# Mutations at the Interface of a Minibinder for a Geothrix DUF3768 Protein

The target is a DUF3768 domain-containing protein from Geothrix.

Target sequence: MVMITRAGIQNERWRRLLSQEHPVSPLYARLYVTRGVHHHPRGYEALRWLLTCPTQTDDGINPWGDCDMLKVVLDGDTFYLKVDCYARSWGPNEASEDPANDEMTTRVYTCMLAGEY

Starting binder sequence: GIIYVRVVIEKEDLDPKSSKNIALVVFKVLKKVFPNSKDFTLIIEFLPDKIIIEITIESEEQLKRFIKLLEEEGMKAVAKAFRKFLEEYQQ

A model of the two together, with the target as the first chain:
């Protein structure tokens, strides 16, 4: 069992909000779906599972408790949902100085095939 | 070819009793309309008061079909936003 970090708590809270129609109060989050997931016959099922599954505490995919990568294998193909925590004030490629602080953080979730990683 | 569509849905226009997941329904419908895109884009931004959806499509006919399927799925507010875009695009 892996202890969930403060950043992991927010990453999972936001993932849960993305799985709902009516997100209650995120300051900012973004969801990307890649071309590979779009084209894959099981891509919809993969996205649905990755948005709705319980928190993955397996130390193979979540060894530090940050909950920043989830995976599912369908038809022998591995799908990921990855979250990147960017700074809100510095552009899309600059890491957040405090990922646990939603006011400083833009969360970007990307659903992708393993080969796209 | 590529038509970039960006729509804004005000949170107050969403049905508060709906259990439907906007991201999942939009993706499902987009896969049906646009299964083999060379330049696929789906971005959904969640903000405190609104949702912004950005997609790529290849034709007005794809957009019309996308809107129709969204309406069939019960996504009234989302479909209305895309219909408004279509009406402006046709002018």
């Amino acid at each position: 069992m892996v202890m969930i970090t403060r950043a992991g708590i927010q990453n999972e809270r936001w993932r849960r909000l993305l799985s709902q129609e009516h997100p209650v109060s995120p300051l900012y989050a973004r969801l990307y779906v890649t071309r590979g997931v779009h084209h894959h016959p099981r891509g919809y099922e993969a996205l649905r599972w990755l948005l709705t599954c319980p928190t993955q505490t397996d130390d193979g995919i979540n060894p530090w408790g940050d909950c920043d990568m989830l995976k599912v294998v369908l038809d022998g193909d591995t799908f990921y949902l990855k979250v990147d925590c960017y700074a809100r004030s510095w552009g899309p490629n600059e890491a957040s100085e405090d990922p646990a602080n939603d006011e400083m953080t833009t969360r970007v979730y990307t659903c992708m095939l393993a080969g796209e990683y | 070819g590529i038509i970039y569509v960006r729509v804004v849905i005000e949170k107050e226009d969403l049905d508060p009793k709906s259990s439907k997941n906007i991201a999942l329904v939009v993706f499902k419908v987009l896969k049906k309309v646009f299964p083999n895109s060379k330049d696929f884009t789906l971005i959904i931004e969640f903000l405190p008061d609104k949702i912004i959806i950005e997609i790529t499509i290849e034709s007005e006919e794809q957009l019309k079909r996308f809107i129709k399927l969204l309406e069939e799925e019960g996504m009234k507010a989302v479909a209305k936003a895309f219909r408004k875009f279509l009406e402006e695009y046709q002018q």

The structures and binding outcomes described here all come from computation, not from experiment.

## Leu30Ile and Pro35Lys

The starting design was the first running best. Leu30Ile changed a helix residue that only grazed the target's His38, and Pro35Lys changed a loop residue lying lightly against the target's His38 and His39. It was Leu30Ile with Pro35Lys that was being evaluated, and the resulting binder was predicted to be a far looser binder of the target than the running best. Both new side chains kept the same slight contacts, but the binder's Phe40 lost its packing against the target's Val33, Thr34 and Arg35. Replacing a rigid proline may have let the loop shift, though the pair was not separated. Neither mutation was kept.

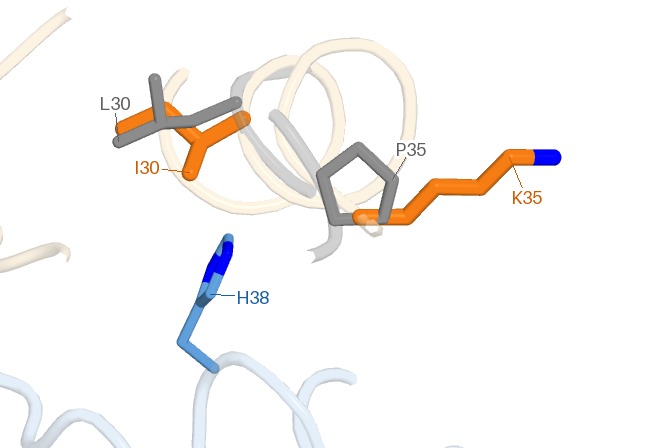
Close-up of Leu30Ile and Pro35Lys beside the target's His38, with old side chains in gray, new ones in orange and target residues in blue. In every panel, a dashed line is a polar contact in that particular model; the text counts only contacts that most of the models share.

## Asn36Asp and Leu42Ile

Asn36Asp altered a loop residue just touching the target's His38 and His39. Leu42Ile altered a strand residue that packed on the target's Val33 and paired with it, backbone to backbone. As long as Asn36Asp and Leu42Ile were included, the binder was expected to underperform the running best by a wide margin. The model found no reliable placement for this variant, so its contacts cannot explain the result. Leucine and isoleucine are equally greasy, so a loss of hydrophobicity is not an obvious cause. The running best stayed as it was.

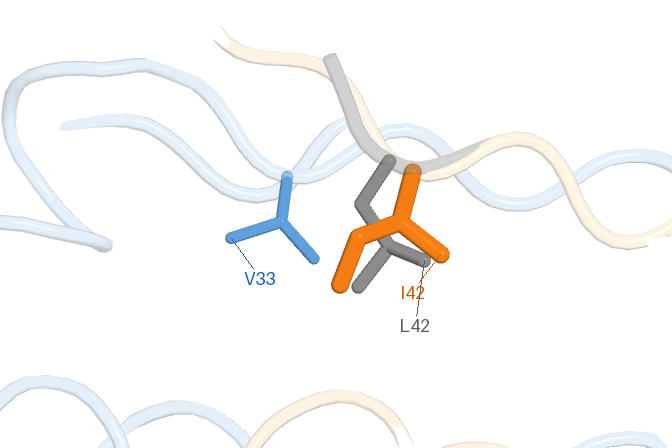
Close-up of Leu42Ile beside the target's Val33.

## Lys38Arg and Ile51Leu

Lys38 sat in a loop, where its backbone hydrogen-bonded to the target's Arg35. Ile51, on a strand, made only slight contact with the target's Glu21. Against the running best, the Lys38Arg and Ile51Leu variant was predicted to tie on affinity, or nearly so. Arg38 kept the backbone bond, while Leu51 rested on the target's Pro23 instead. Lysine and arginine share a positive charge, which may be why the exchange at position 38 mattered so little. With no clear gain, neither mutation was carried forward.

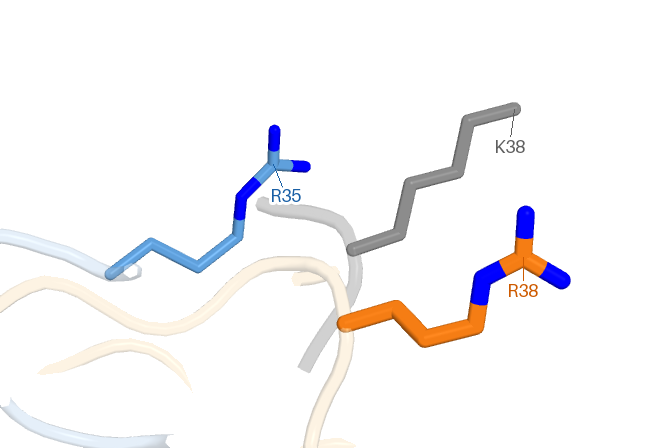
Close-up of Lys38Arg beside the target's Arg35.

## Phe27Tyr, Ser37Thr and Ile43Gln

Phe27, on the binder's helix, was buried among the target's Val33, Val37, His38, Gly43, Tyr44 and Leu47. Ser37 offered a backbone hydrogen bond to the target's His39, and Ile43, on a strand, packed on the target's Arg30 and Tyr32. Once Phe27Tyr, Ser37Thr and Ile43Gln were introduced, the binder became a much weaker binder by prediction. Tyr27 kept most of its neighbors and gained a hydrogen bond to the backbone of Val37, and Thr37 held the bond to His39. Gln43, however, had only glancing contacts, and the binder's Phe40 again lost Val33, Thr34 and Arg35. Polar glutamine probably suited that packing role less well than isoleucine, but the three mutations cannot be told apart. All were dropped.

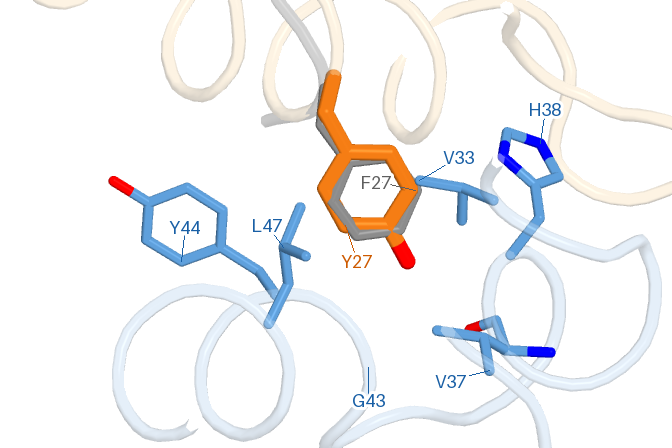
Close-up of Phe27Tyr among the target's Val33, Val37, His38, Gly43, Tyr44 and Leu47.

## Leu14Phe and Leu30Asp

Leu14, in a binder loop, packed on the target's His22, and Leu30 brushed the target's His38. Engagement of the target by the Leu14Phe and Leu30Asp variant was predicted to wane sharply. No dependable placement emerged, so the new contacts are unknown. One possible reason is that Leu30Asp put a negative charge where a greasy side chain had been, although the bulkier Phe14 could equally be at fault. The running best was unchanged.

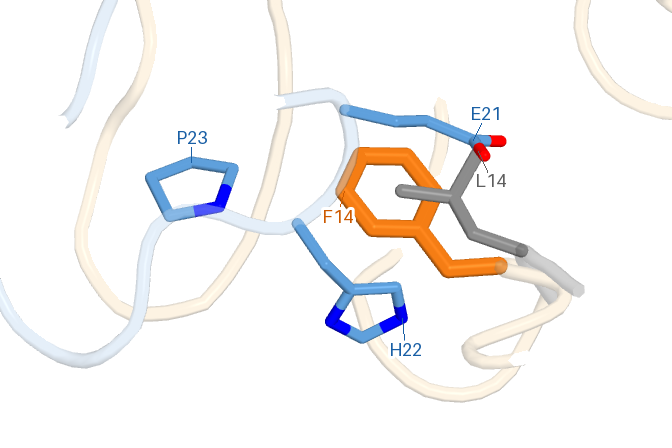
Close-up of Leu14Phe near the target's Glu21, His22 and Pro23, with the variant laid onto the earlier design's pose.

## Phe34Met and Phe40Tyr

Phe34 reached the target's His38 through a backbone hydrogen bond. Phe40, also in a loop, packed on the target's Val33, Thr34, Arg35 and His38. It was Phe34Met with Phe40Tyr that was being evaluated, and the resulting binder was predicted to be a tighter binder of the target than the running best. Met34 kept its backbone bond. Tyr40 gave up Val33 but held the other three residues, and the binder's Leu30 now packed on His38. Tyrosine's hydroxyl probably sits more comfortably than a bare ring among these largely polar neighbors, though the two mutations' shares are unknown. Both were carried forward in a new running best.

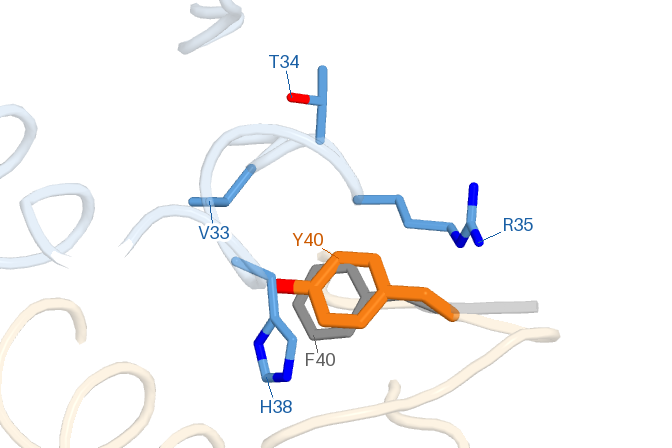
Close-up of Phe40Tyr beside the target's Val33, Thr34, Arg35 and His38.

## Lys11Ser, Asn36Glu and Lys38Gln

In the updated design, the side chain of Lys11 hydrogen-bonded to the backbone of the target's Pro23. Asn36 lightly touched the target's His39, and Lys38 lightly touched Arg35. As long as Lys11Ser, Asn36Glu and Lys38Gln were included, the binder was expected to fall far short of the running best. Ser11 made no lasting contact, plausibly because its side chain is much shorter than lysine's. Glu36 and Gln38 both gained backbone bonds to His39, and the binder's Asp39 formed a salt bridge with Arg35, but the backbone bonds from Met34 and Ser37 disappeared. The loop had traded one set of bonds for another, and which mutation cost most is unclear. None was kept.

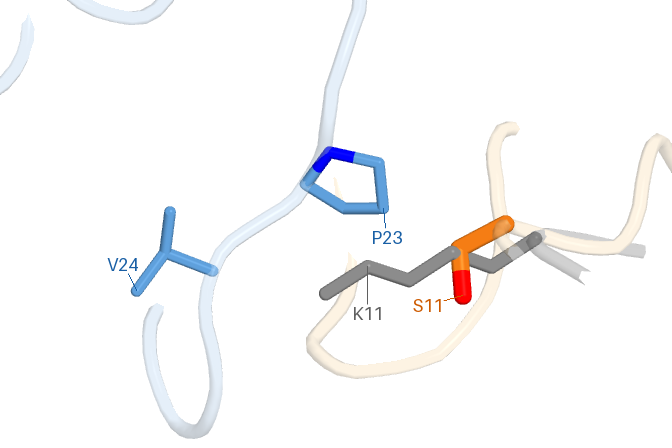
Close-up of Lys11Ser near the target's Pro23 and Val24.

## Lys28Tyr and Ser37Thr

Lys28, on the helix, packed on the target's Tyr44. Ser37 supplied backbone hydrogen bonds to the target's Arg35 and His39. Against the running best, the Lys28Tyr and Ser37Thr variant was predicted to win on affinity. Tyr28 still lay against Tyr44, Thr37 kept both backbone bonds, and the binder's Tyr40 gained a hydrogen bond to His38. An aromatic ring is a natural partner for Tyr44, which may account for part of the gain, but the pair was tested only together. Both mutations joined the running best.

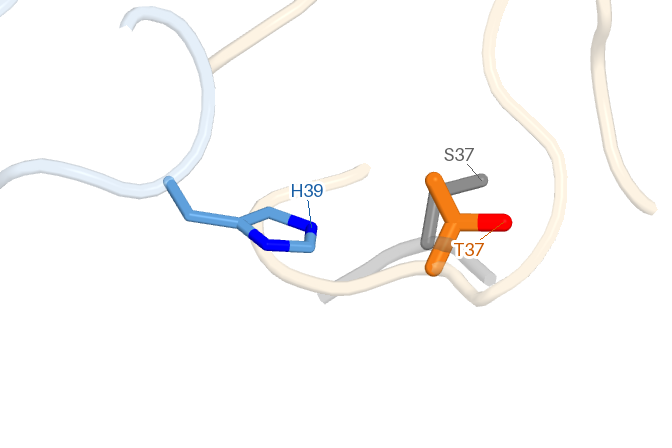
Close-up of Ser37Thr beside the target's His39.

## Phe27Asp and Tyr40Trp

Phe27 still filled the pocket formed by the target's Val33, Val37, His38, Gly43, Tyr44 and Leu47. Tyr40 packed on Thr34, Arg35 and His38 and hydrogen-bonded to His38. Once Phe27Asp and Tyr40Trp were introduced, the binder became a far weaker binder in the model's estimate. It had no trustworthy placement on the target. The likeliest reason is that Asp27 put a charge into a mostly hydrophobic pocket, though the larger Trp40 may have contributed. The running best kept Phe27 and Tyr40.

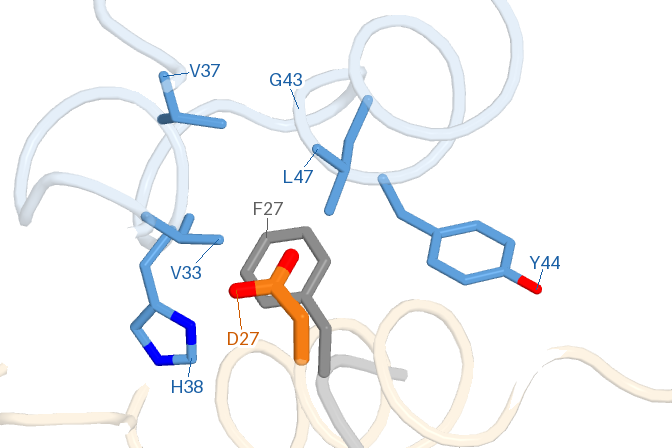
Close-up of Phe27Asp among the target's Val33, Val37, His38, Gly43, Tyr44 and Leu47.

## Thr37Phe and Glu54Lys

Thr37 held the target's Arg35 and His39 through its backbone, while Glu54, on a strand, had no lasting contact with the target. Engagement of the target by the Thr37Phe and Glu54Lys variant was predicted to wane severely. Phe37 lost both backbone bonds and merely grazed His38, and Tyr40 lost its packing on Arg35 and its hydrogen bond to His38. Lys54 remained clear of the target. Phenylalanine's bulk may have pushed the loop out of place. Both mutations were discarded.

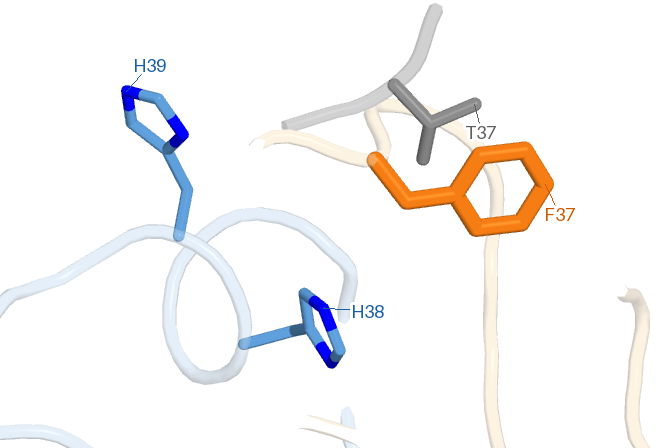
Close-up of Thr37Phe beside the target's His38 and His39.

## Leu24Val and Leu30Gln

Leu24, on the helix, packed on the target's Tyr44, Leu47, Arg48 and Leu51, and Leu30 packed on His38. It was Leu24Val with Leu30Gln that was being evaluated, and the resulting binder was predicted to be a much looser binder of the target than the running best. No reliable placement was found, so the contacts offer no direct explanation. Valine is smaller than leucine and would be expected to fill less of the space by Leu47 and Leu51, while glutamine is more polar than the leucine it replaced. Neither mutation was retained.

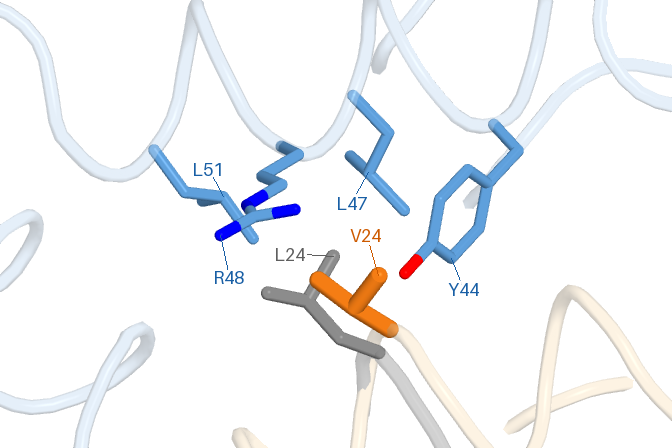
Close-up of Leu24Val beside the target's Tyr44, Leu47, Arg48 and Leu51.

## Thr37Leu and Tyr40Phe

This variant changed two loop neighbors: Thr37, with its backbone bonds to the target's Arg35 and His39, and Tyr40, which packed on Thr34, Arg35 and His38 and hydrogen-bonded to His38. As long as Thr37Leu and Tyr40Phe were included, the binder was expected to underperform the running best. Leu37 kept only the bond to His39, and Phe40 had no stable contact at all. Phenylalanine lacks the hydroxyl needed for tyrosine's hydrogen bond, a probable part of the loss. Thr37 and Tyr40 remained in the running best.

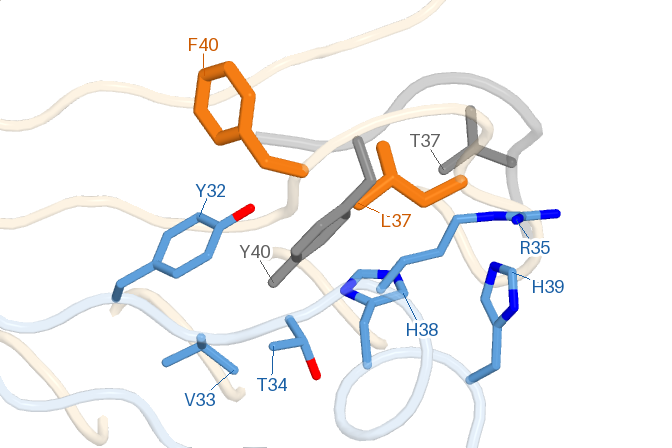
Close-up of Thr37Leu and Tyr40Phe near the target's Tyr32, Val33, Thr34, Arg35, His38 and His39.

## Thr37Phe and Tyr40Phe

The same two positions changed again, from the same starting contacts, with phenylalanine now at both. Against the running best, the Thr37Phe and Tyr40Phe variant was predicted to lose heavily on affinity. Phe37 kept its backbone bond to the target's His39 but not the one to Arg35, which Lys38's backbone took up. Phe40 packed on Val33, Thr34, Arg35 and His38, yet the hydrogen bond to His38 was gone, and the binder's Leu30 and Lys31 no longer packed on that histidine. Good packing by Phe40 evidently did not make up for the other losses, and the bulk of Phe37 may again have disturbed the loop. The running best stood.

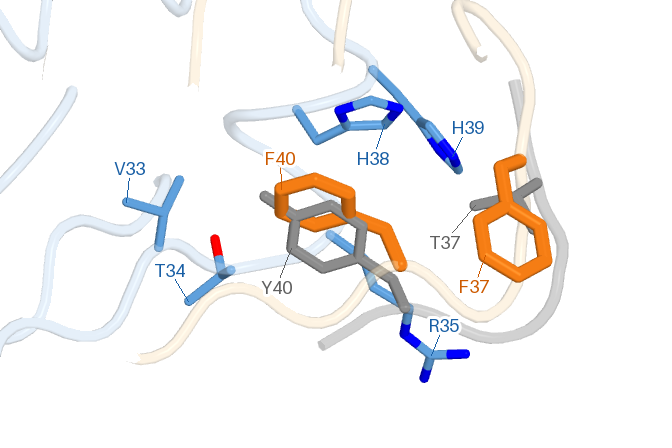
Close-up of Thr37Phe and Tyr40Phe near the target's Val33, Thr34, Arg35, His38 and His39.

## Lys20Arg, Ala23Pro and Ile43Glu

Lys20, in a loop, lightly touched the target's Glu21. Ala23, near the start of the helix, just reached Leu31, and Ile43 packed on Arg30 and Tyr32. Once Lys20Arg, Ala23Pro and Ile43Glu were introduced, the binder became a tighter binder by prediction. Arg20 made slight contact with Gln20 and Glu21 of the target, and Pro23 packed on Leu31. Glu43 formed a salt bridge with Arg30, along with a hydrogen bond and packing to Tyr32. The pairing of opposite charges at Arg30 is a plausible source of the gain, but no variant isolated it. All three mutations were carried forward.

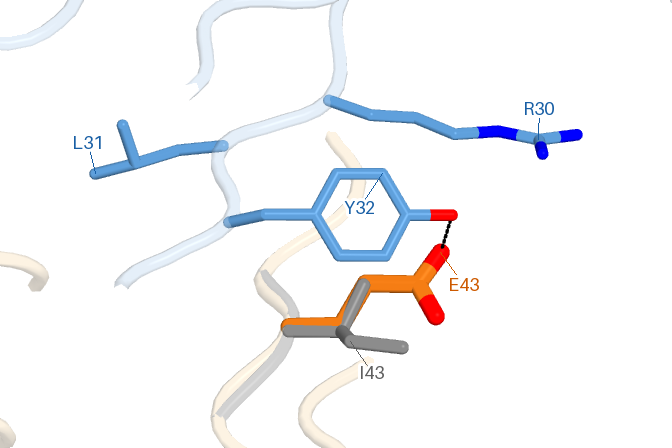
Close-up of Ile43Glu beside the target's Arg30, Leu31 and Tyr32.

## Leu14Phe, Asp15Glu and Phe27Tyr

By this stage, Leu14 and Asp15 had no steady contact with the target, while Phe27 remained in its pocket of Val33, Val37, His38, Gly43, Tyr44 and Leu47. Engagement of the target by the Leu14Phe, Asp15Glu and Phe27Tyr variant was predicted to wane drastically. The model could not place it dependably. Tyr27 would bring a hydroxyl into a mostly hydrophobic pocket, which may have hurt, but the contacts cannot show whether it was responsible. All three mutations were rejected.

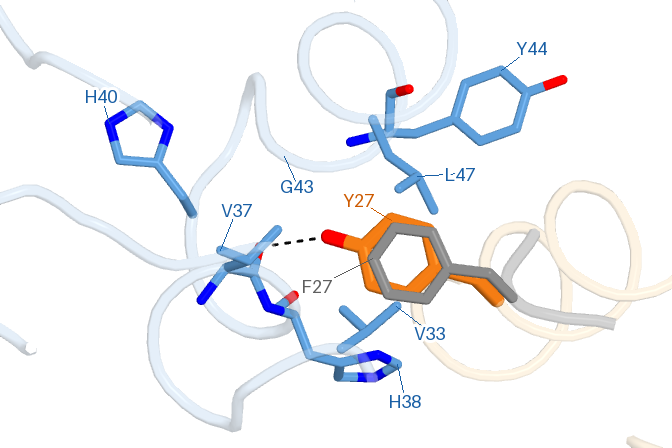
Close-up of Phe27Tyr near the target's Val33, Val37, His38, His40, Gly43, Tyr44 and Leu47.

## Asn21His, Tyr28Ile and Glu45Asp

Asn21 packed on the target's Ser19, and its side chain hydrogen-bonded to that residue's backbone. Tyr28 packed on Tyr44, and Glu45 both packed on Arg30 and formed a salt bridge with it. It was Asn21His with Tyr28Ile and Glu45Asp that was being evaluated, and the resulting binder was predicted to be a looser binder of the target than the running best. His21 kept the hydrogen bond but not the packing, Ile28 still touched Tyr44, and Asp45 preserved the salt bridge. Elsewhere, Leu30 lost His38, Lys31 lost Tyr44, and Glu43 lost its hydrogen bond to Tyr32. The absence of an aromatic ring at position 28 may have mattered, but the blame cannot be divided. The running best was left alone.

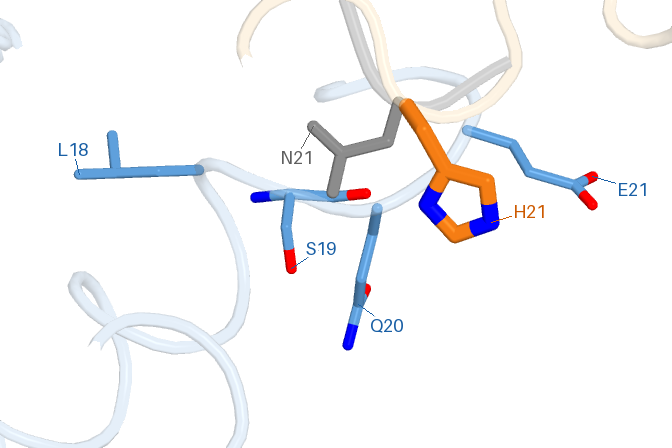
Close-up of Asn21His near the target's Leu18, Ser19, Gln20 and Glu21.

## Tyr28His and Glu43Met

Tyr28 packed on the target's Tyr44, while Glu43 had its salt bridge to Arg30 and its hydrogen bond and packing to Tyr32. As long as Tyr28His and Glu43Met were included, the binder was expected to track the running best closely. His28 still packed on Tyr44, and Met43 packed on both Arg30 and Tyr32 without the polar bonds. Histidine keeps an aromatic ring, and methionine's greasy side chain may offset the lost charge pairing. With no clear advantage, neither mutation was adopted.

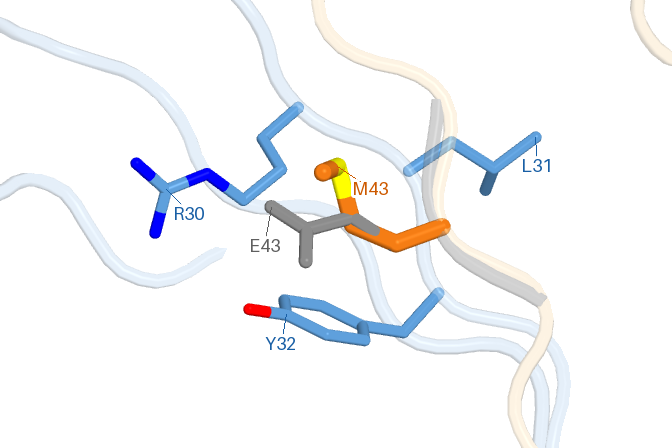
Close-up of Glu43Met beside the target's Arg30, Leu31 and Tyr32.

## The Overall Best Design

The overall best was the variant that introduced Lys20Arg, Ala23Pro and Ile43Glu, on top of Phe34Met, Phe40Tyr, Lys28Tyr and Ser37Thr. It was predicted to bind far better than the starting design.

Final binder sequence: GIIYVRVVIEKEDLDPKSSRNIPLVVFYVLKKVMPNTKDYTLEIEFLPDKIIIEITIESEEQLKRFIKLLEEEGMKAVAKAFRKFLEEYQQ

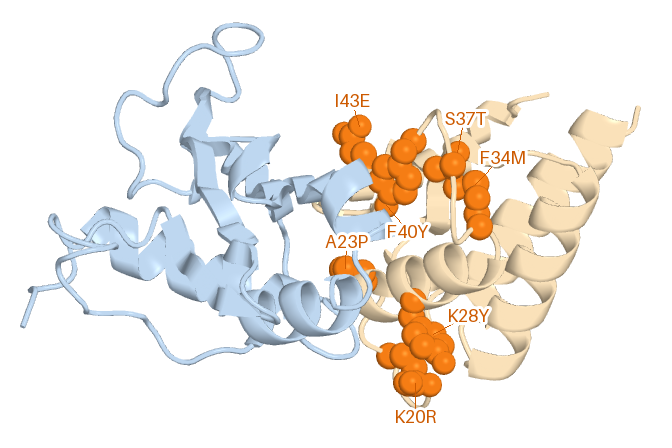
The whole final complex, with the target in pale blue, the binder in pale orange and the side chains that differ from the start shown as orange spheres.

## What This Target Wants from a Binder

The predictions favor a greasy helix face against the target's own helices. Phe27 fills the central pocket, and Leu24 covers Tyr44, Leu47, Arg48 and Leu51. Every variant that changed Phe27, Leu24 or Leu30 fared far worse, though always alongside other mutations, so polar, charged or smaller replacements there look risky rather than proven harmful. Position 28 appears to suit an aromatic side chain facing Tyr44: tyrosine came with a gain and histidine with a tie.

In the loop, the predictions favor a small residue at position 37, where backbone bonds reach Arg35 and His39. Leucine and phenylalanine there accompanied losses. Tyrosine looks best at position 40, where it can pack and also hydrogen-bond to His38.

On the strand, Leu42 pairs with Val33, and the one variant that replaced it did far worse. Glutamate at 43 and 45 matches the positive charge of Arg30, but methionine at 43 came out about even, so charge there seems useful rather than essential. Because nearly all these lessons come from combined mutations, each is best treated as a lead for testing one change at a time.